Q: The target is an AIG2-like family protein from Paracoccaceae, and the sequence used may be only one of its domains. Against it sits a 71-residue minibinder.
Target sequence: MHYFAYGNLMDIDLMQSSCPSARPVAVARLDGYELRFVKCTDTAHGGCTLIEDPAAVTWGVHYEMSEQDRAALDDSAGVKERRWALKPVVVKGLDGNDYQTVTYYIPDDRGPHKPTDSYVGPIYKGAEALNLPADYRNRLRTIIDEALATGA
Starting binder sequence: SFTYSSLTPAEKLQLRSIIRFLRRLASGGPEELAKLEEQAADMAEAATNFVAQIRQKRAEEDSGSSDSDSD

Predicted structure:
């Protein structure tokens, strides 16, 4: 089963603790999307989503995993409750390969969400450990700083 | 000494990405080379950062192990 992680599951240790079968295949980018923090249809929940922006790029990790682990990941994301939904995407691997994969997005954006520090920490840890491009890491810091200021 | 087994999962992924890129470069036709050219700037940055990361790891290992080996 394919999965593209652009949020906290870019932290490979965190991914493998939740999904023991997960194997990182490639560092990759998704063109035409930008990361945002928004509330779900159930406004008690929120996190990372993708918004269309032709000028934007979102970096992450393409994983392979078992059907069981992917089903567990879908359940934790609340896919049945439509908190997150699956999006088929093509990501461009740093290795030069294209990968047909799936990722999560929030289908019913209920406005800006302020993430917790424990949600954000793995995003920074993953981005650093993967040596994601410097301009993307700077953009990611701006996005996260703006999200942390939500409701100030 | 440097070995593959001593690398973190993220370091292993970076090394595999560099190897795959180079293998495709060595064997690719014109269309493959055009695709690799699109990724070249990102791969160059990644390879540069990976070399720096490995240099730092070796400096830390030498600092810890060179006292036992050199004398």
């Amino acid at each position: 089963m394919h999965y593209f992680a652009y949020g906290n599951l870019m932290d490979i240790d965190l991914m493998q603790s939740s999904c023991p079968s997960a194997r990182p295949v490639a560092v990759a980018r998704l063109d035409g999307y930008e990361l945002r923090f928004v509330k779900c249809t159930d406004t008690a929940h929120g996190g990372c989503t993708l918004i269309e922006d032709p000028a934007a790029v979102t970096w992450g990790v393409h994983y392979e995993m078992s059907e069981q682990d992917r089903a567990a990941l879908d359940d934790s994301a609340g896919v049945k409750e439509r908190r997150w939904a699956l999006k088929p995407v093509v990501v461009k691997g740093l290795d030069g390969n294209d990968y047909q994969t799936v990722t999560y997005y929030i289908p019913d954006d209920r406005g800006p969400h302020k993430p917790t520090d424990s949600y954000v920490g793995p995003i920074y840890k993953g981005a650093e450990a993967l040596n994601l491009p410097a301009d993307y890491r700077n953009r990611l810091r701006t996005i996260i700083d703006e999200a942390l200021a939500t409701g100030a | 000494s440097f070995t593959y087994s001593s690398l973190t999962p993220a370091e292993k992924l970076q090394l595999r990405s560099i190897i795959r890129f180079l293998r495709r470069l060595a064997s690719g036709g014109p269309e493959e080379l055009a695709k690799l050219e699109e990724q070249a700037a990102d791969m160059a940055e990644a390879a540069t950062n990976f070399v720096a990361q490995i240099r730092q790891k070796r400096a830390e290992e030498d600092s810890g192990s060179s006292d036992s080996d050199s004398d």
How does that starting design sit on the target?

A: With two helices, in a modelled complex. Everything said here about structure or binding is a computer prediction, not a laboratory result. On the binder's first helix, Leu13 nestles against the target's Pro24, Val25, Ala26 and Val27, while Pro9 meets Ile12 and Ala10 meets Ala129. Further along, Arg20 pairs with the target's Asp95 and Arg24 hydrogen-bonds to Asn97. On the second helix, Lys35 pairs with the target's Asp98 and Asp42 with Arg29, Met43 touches Leu94, and Asn49 and Gln53 reach Asn131. This is the first baseline; a design replaces it only if predicted to bind better.

Q: Would a design with the mutations proline 9 to glycine, aspartate 42 to asparagine and glutamate 45 to lysine be preferred over the baseline?

A: No, the baseline is predicted to bind far better, and it stays. Pro9 touches the target's Ile12, Asp42 forms a salt bridge with Arg29 and lies against Trp59, and Glu45 contacts Pro133 and the backbone of Ala134. The new complex can't be placed reliably, so its contacts are unreadable. Asparagine can't replace aspartate's charge beside Arg29, which may contribute, but three mutations share the result.

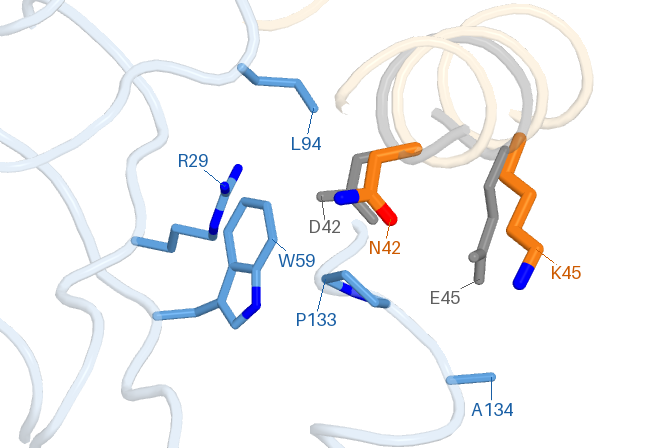
Aspartate 42 to asparagine and glutamate 45 to lysine on the binder (old gray, new orange), near the target's Arg29, Trp59, Leu94, Pro133 and Ala134 (blue). In every panel, a dashed line is a polar contact in that particular model; the text follows the consensus of the predictions, so the two can differ.

Q: Up, down or flat: predicted binding after proline 9 to aspartate, aspartate 42 to glutamate and glutamine 53 to isoleucine?

A: Down, so the baseline stays. Asp9 still touches the target's Ile12, and Glu42 keeps both the salt bridge to Arg29 and the contact with Trp59. The visible loss is at position 53, on helix 2, where glutamine's hydrogen bond to the target's Asn131 disappears. Isoleucine has no polar group to replace it, a likely but unproven cost within this trio.

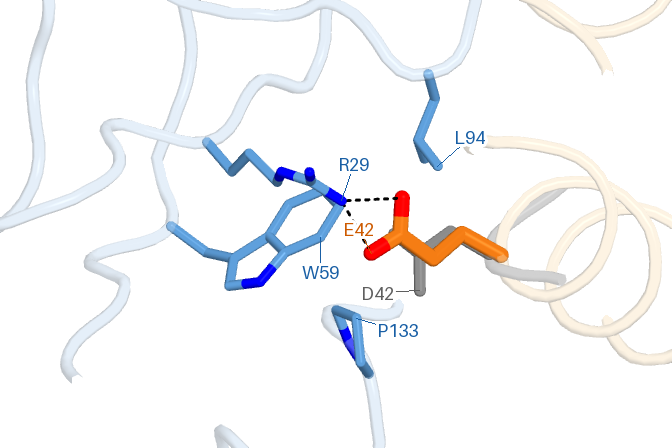
Aspartate 42 to glutamate on the binder, near the target's Arg29, Trp59, Leu94 and Pro133.

Q: Is it true that leucine 13 to tryptophan, arginine 16 to tyrosine and methionine 43 to tyrosine would leave binding unaffected?

A: No, binding is predicted to drop sharply; the baseline stays. Leu13 fills a greasy patch formed by the target's Pro24, Val25, Ala26 and Val27, Arg16 hydrogen-bonds to the backbone of Pro24, and Met43 rests on Leu94. With the mutations, no dependable placement emerges. Three bulky aromatics may be too large for a surface already closely matched, though the trial can't say which one matters.

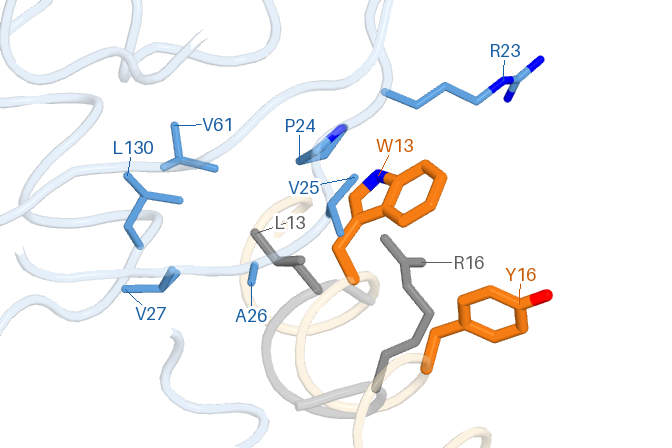
Leucine 13 to tryptophan and arginine 16 to tyrosine on the binder, near the target's Arg23, Pro24, Val25, Ala26, Val27, Val61 and Leu130.

Q: Determine whether predicted binding rises after glutamine 39 to methionine, methionine 43 to phenylalanine and glutamate 45 to glycine.

A: No, it stays flat, and the baseline is kept. On helix 2, Met39 swaps a hydrogen bond with the target's Arg29 for contacts with Arg29, Lys92 and Leu94. Phe43 has only a marginal touch on Leu94, and Gly45, lacking a side chain, loses Pro133 and Ala134. Binder Glu38 also gains a salt bridge to the target's Lys92. Gains and losses may simply cancel.

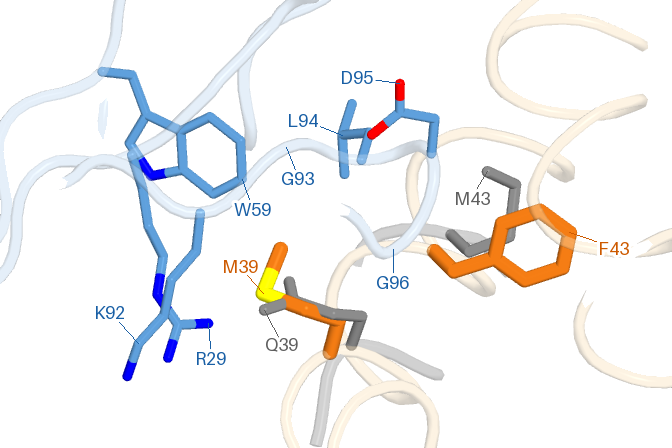
Glutamine 39 to methionine and methionine 43 to phenylalanine on the binder, near the target's Arg29, Trp59, Lys92, Gly93, Leu94, Asp95 and Gly96.

Q: Would the glutamine 53 to arginine design, a single mutation, be preferred over the baseline?

A: No, the baseline is predicted to bind better, and it stays. Gln53 hydrogen-bonds to the target's Asn131; Arg53 only grazes it. Small new contacts appear elsewhere, from binder Ser17 to Asp95 and Gln39 to Gly96, but evidently don't compensate. The lost polar contact is a plausible reason.

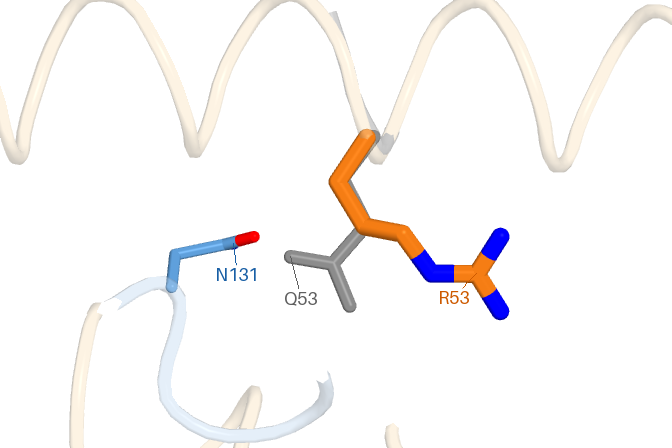
Glutamine 53 to arginine on the binder, near the target's Asn131.

Q: Up, down or flat: predicted binding after phenylalanine 21 to tyrosine alone?

A: Up, and this design becomes the baseline. On helix 1, both rings lie against the target's Asp95, so the listed contact is unchanged. Tyrosine adds a hydroxyl, which may suit a charged neighbour better than a purely greasy ring. Binder Glu38 also gains a salt bridge to the target's Lys92, but the contacts don't fully explain the gain.

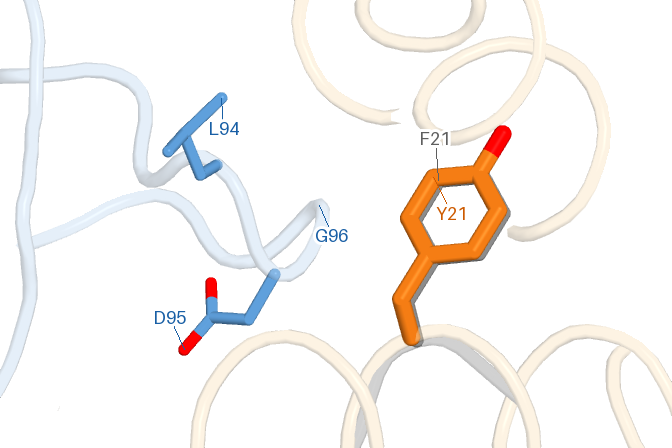
Phenylalanine 21 to tyrosine on the binder, near the target's Leu94, Asp95 and Gly96.

Q: Is it true that proline 9 to lysine, arginine 20 to phenylalanine and asparagine 49 to tyrosine would leave binding unaffected?

A: No, it is predicted to drop sharply, and the baseline stays. That happens despite new contacts: Lys9 keeps the target's Ile12 and adds a salt bridge to Asp13 and a hydrogen bond to Gln16. Phe20 still touches Asp95 but loses arginine's salt bridge to it and its hydrogen bond to the backbone of Val25. Tyr49 still meets Asn131. Two added aromatics may fit poorly, but the trial doesn't separate them.

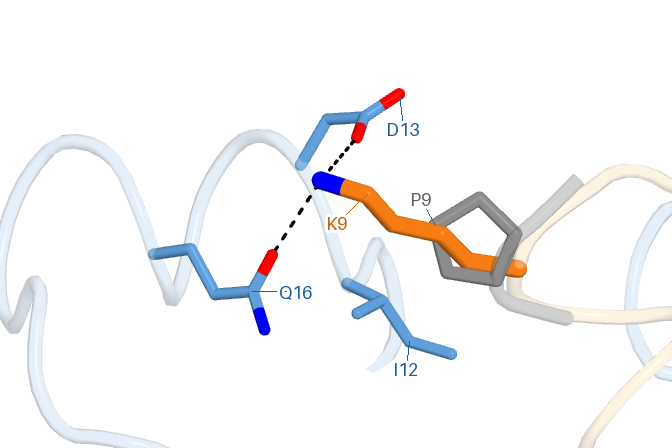
Proline 9 to lysine on the binder, near the target's Ile12, Asp13 and Gln16.

Q: Determine whether predicted binding rises after arginine 24 to phenylalanine and glutamate 38 to leucine.

A: No, it falls a long way; the baseline stays. Arg24, on helix 1, hydrogen-bonds to the target's Asn97 and to the backbone of Asp95 and Gly96, while Glu38, on helix 2, pairs with Lys92. The new complex has no trustworthy arrangement. Both replacements are greasy where the partners are polar or charged, a probable mismatch.

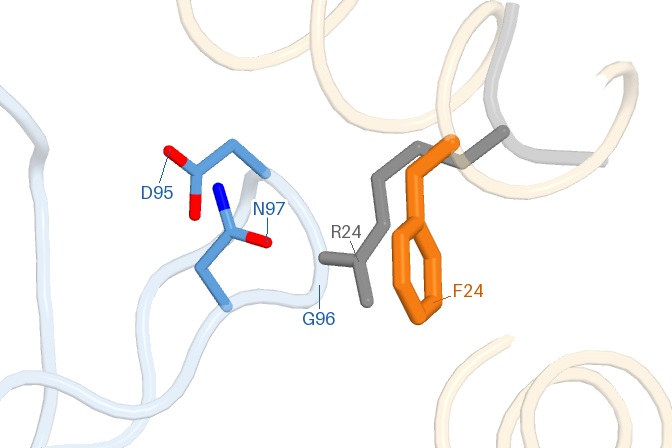
Arginine 24 to phenylalanine on the binder, near the target's Asp95, Gly96 and Asn97.

Q: Would a design with arginine 20 to tryptophan and glutamate 38 to lysine be preferred over the baseline?

A: No, the baseline is predicted to bind far better and remains in place. Arg20 pairs with the target's Asp95 and hydrogen-bonds to the backbone of Val25; Glu38 pairs with Lys92. The modelled position of the mutant is too uncertain to read. Lysine 38 would put positive charge near positive Lys92, a likely problem, though bulky Trp20 could equally be involved.

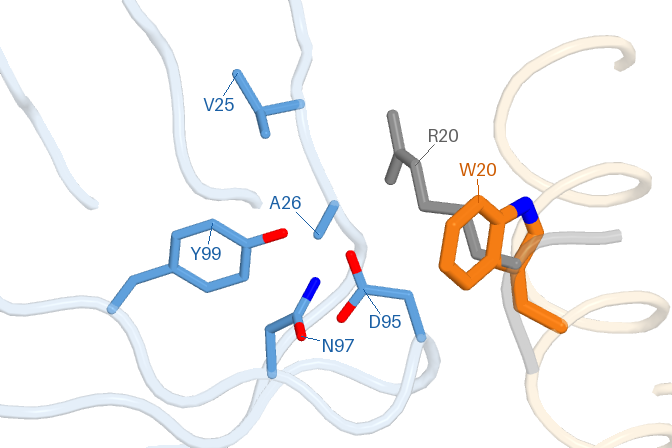
Arginine 20 to tryptophan on the binder, near the target's Val25, Ala26, Asp95, Asn97 and Tyr99.

Q: Up, down or flat: predicted binding after alanine 10 to methionine alone?

A: Down, and by a lot, so the baseline stays. Ala10, on helix 1, sits against the target's Ala129. Met10 touches more of the target, namely Ile12, Pro24, Ala129 and Leu130, while binder Gln14 loses its contact with Leu130. More contact here doesn't mean better predicted binding: the longer side chain probably crowds a tight spot.

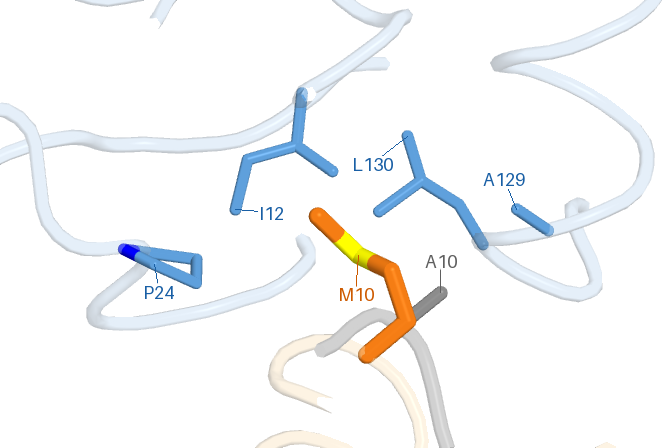
Alanine 10 to methionine on the binder, near the target's Ile12, Pro24, Ala129 and Leu130.

Q: Is it true that tyrosine 21 to lysine and asparagine 49 to leucine would leave binding unaffected?

A: No, binding is predicted to drop sharply, and the baseline stays. Tyr21 lies against the target's Asp95 and Asn49 against Asn131. No reliable complex is predicted for the mutant, so the contacts can't explain the fall. Lysine's charge could in principle suit Asp95, but it gives up the aromatic ring; leucine gives up polarity beside Asn131. Either loss may matter.

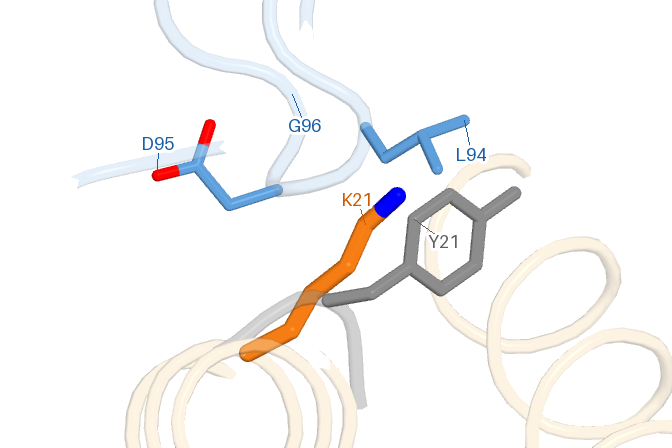
Tyrosine 21 to lysine on the binder, near the target's Leu94, Asp95 and Gly96.

Q: Determine whether predicted binding rises after serine 17 to threonine and arginine 24 to asparagine.

A: Yes, it rises, and this design becomes the baseline. Ser17 has only fleeting contact with the target, whereas Thr17 settles against Leu94 and Asp95. Asn24 keeps the hydrogen bonds to Asn97 and to the backbone of Asp95 but gives up arginine's contacts with Gly96. Threonine's extra methyl may help, and a shorter polar side chain seems sufficient at 24, but the pair shares the credit.

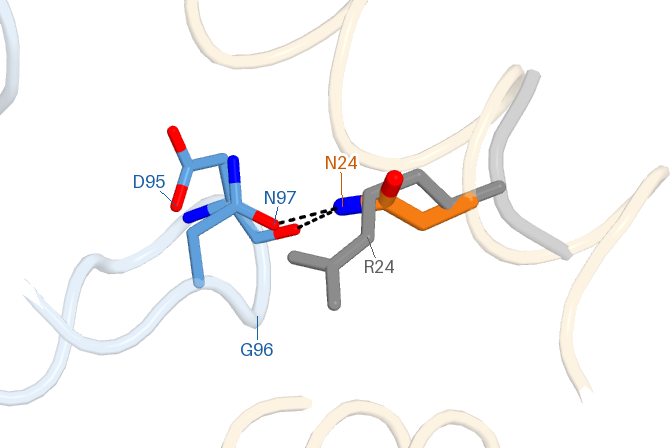
Arginine 24 to asparagine on the binder, near the target's Asp95, Gly96 and Asn97.

Q: Would a design with glutamate 32 to glutamine, glutamine 39 to asparagine and glutamine 53 to arginine be preferred over the baseline?

A: Yes, it is predicted to bind better, and it becomes the baseline. Gln32 gains a hydrogen bond to the backbone of the target's Gly96. Asn39 bonds to Arg29 and to the backbone of Gly93 and Leu94, a richer polar set than Gln39 had. Arg53 again loses Asn131, and binder Glu38 loses its salt bridge to Lys92. The new polar contacts may outweigh those losses, but no single mutation can claim the gain.

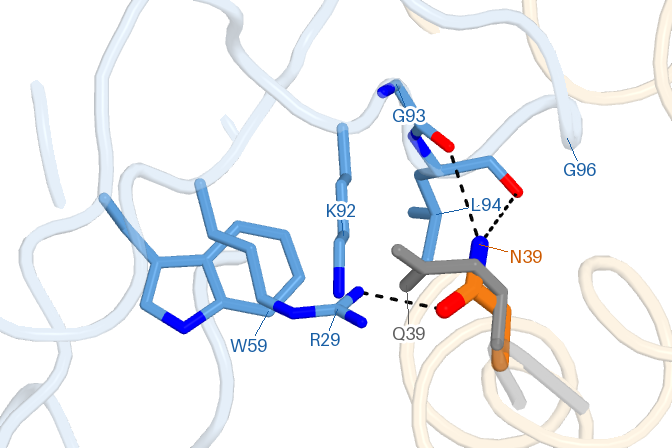
Glutamine 39 to asparagine on the binder, near the target's Arg29, Trp59, Lys92, Gly93, Leu94 and Gly96.

Q: Up, down or flat: predicted binding after arginine 16 to leucine and asparagine 49 to glycine?

A: Flat, so the baseline is kept. Leu16 loses arginine's hydrogen bond to the backbone of the target's Pro24, and Gly49 has little left to offer Asn131. Binder Arg20 also ends up near the target's Arg23, a like-charge clash. With no predicted penalty, these two contacts probably contribute little, unless one change offsets the other.

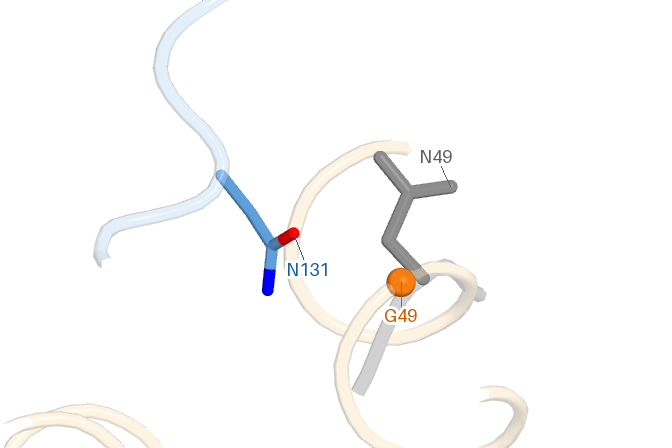
Asparagine 49 to glycine on the binder, near the target's Asn131.

Q: Is it true that arginine 20 to asparagine alone would leave binding unaffected?

A: Yes, predicted binding is essentially unchanged, and the baseline stays. Asn20 still touches the target's Asp95 but loses arginine's salt bridge to it and the hydrogen bond to the backbone of Val25. This exposed pairing seems to add little overall, perhaps because charged groups must shed water to meet.

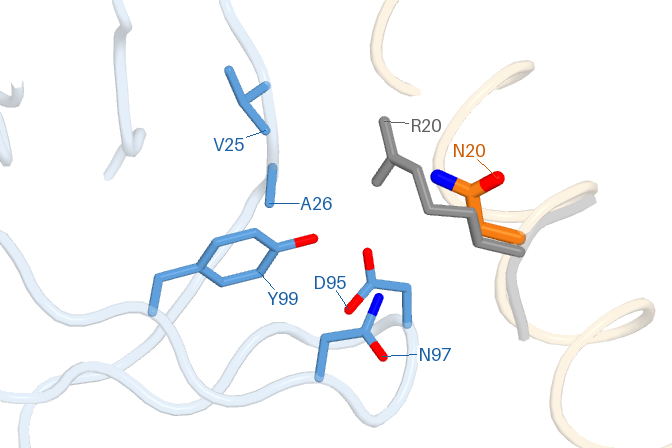
Arginine 20 to asparagine on the binder, near the target's Val25, Ala26, Asp95, Asn97 and Tyr99.

Q: Determine whether predicted binding rises after alanine 10 to serine alone.

A: No, it stays flat; the baseline is kept. Ser10 holds the same contact with the target's Ala129, and binder Glu38 regains its salt bridge to Lys92 without visible benefit. Serine is nearly as small as alanine, which probably explains why it is tolerated where methionine is not.

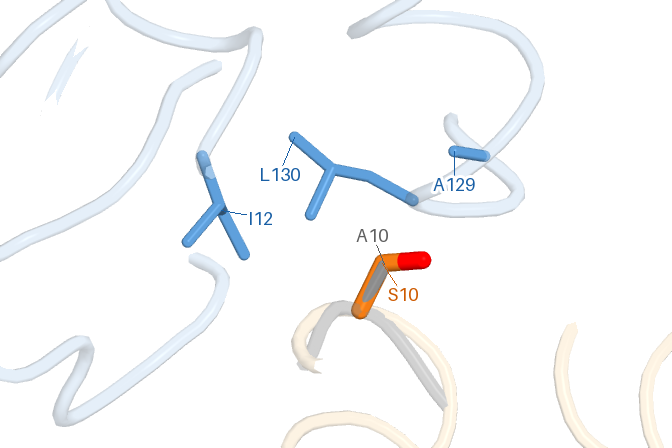
Alanine 10 to serine on the binder, near the target's Ile12, Ala129 and Leu130.

Q: Would a design with arginine 16 to glutamate, glutamine 32 to aspartate and glutamate 38 to lysine be preferred over the baseline?

A: No, the baseline is predicted to bind far better, and it stays. All three new side chains lack steady target contacts. Gone are Arg16's bond to the backbone of Pro24, Gln32's to the backbone of Gly96, and Glu38's salt bridge to the target's Arg29. Lysine 38 would repel Arg29 rather than attract it, a likely contributor, though the trio can't be untangled.

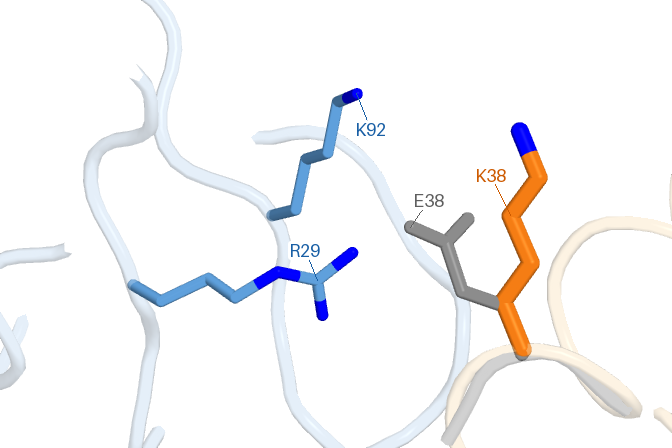
Glutamate 38 to lysine on the binder, near the target's Arg29 and Lys92.

Q: Up, down or flat: predicted binding after asparagine 39 to serine, aspartate 42 to asparagine and phenylalanine 50 to asparagine?

A: Down, by a large margin, and the baseline stays. Ser39 keeps Leu94 but loses the hydrogen bonds to the target's Arg29 and to the backbone of Gly93. Asn42 keeps Trp59 but loses Pro133. Asn50 gains a hydrogen bond to Asn131, which doesn't rescue the design. Serine's shorter reach may be part of the cost, but the shares are unknown.

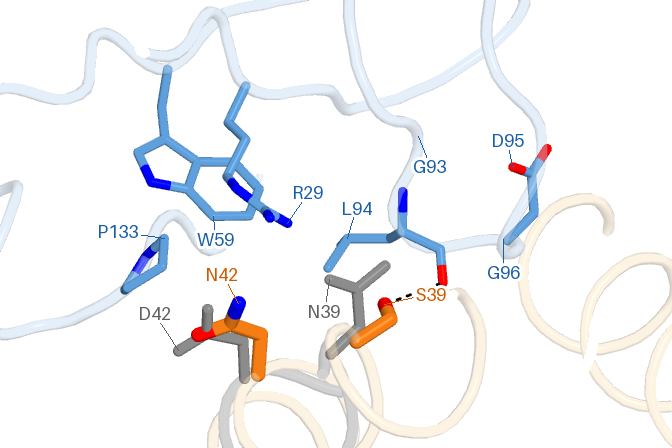
Asparagine 39 to serine and aspartate 42 to asparagine on the binder, near the target's Arg29, Trp59, Gly93, Leu94, Asp95, Gly96 and Pro133.

Q: Which design is the overall best, then?

A: The one carrying Thr17, Tyr21, Asn24, Gln32, Asn39 and Arg53, predicted to bind far better than the starting design.
Final binder sequence: SFTYSSLTPAEKLQLRTIIRYLRNLASGGPEQLAKLEENAADMAEAATNFVARIRQKRAEEDSGSSDSDSD

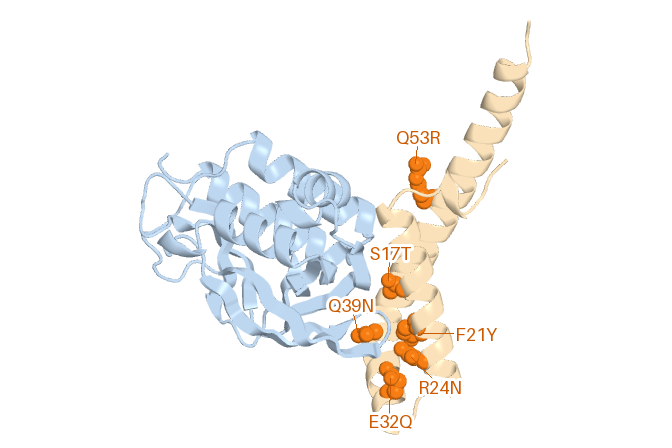
The whole final complex, target pale blue and binder pale orange, with side chains that differ from the start as orange spheres.

Q: What does this target want from a binder?

A: The predictions favor a close-fitting first helix. Position 10 should stay small: alanine and serine do equally well, while methionine alone is costly. Position 21 favors tyrosine over phenylalanine beside the target's Asp95. Leu13 suits the greasy patch from Pro24 to Val27, though its only replacement, tryptophan, came in a group. Thr17 and Asn24 improved the design together. Arginine 20 can become asparagine without loss, whereas phenylalanine and tryptophan there appeared only in poor combinations.

On the second helix, the predictions favor polar side chains that answer the target's Arg29 and the backbone around Leu94. Asn39 and Gln32 arrived together in a better design. An acid at 38 looks sensible near Arg29 and Lys92, since leucine and lysine appeared only in much weaker sets. Keeping Asp42 is prudent, as every set that changed it did worse. Arg53 is no lesson to copy: alone it hurt, and it entered the best design only with two other mutations.

What to avoid, then, is extra bulk at position 10 and, more tentatively, large aromatics along helix 1 or positive charge facing Arg29 and Lys92. Counting contacts is a poor guide: methionine 10 gained several and still fell far behind.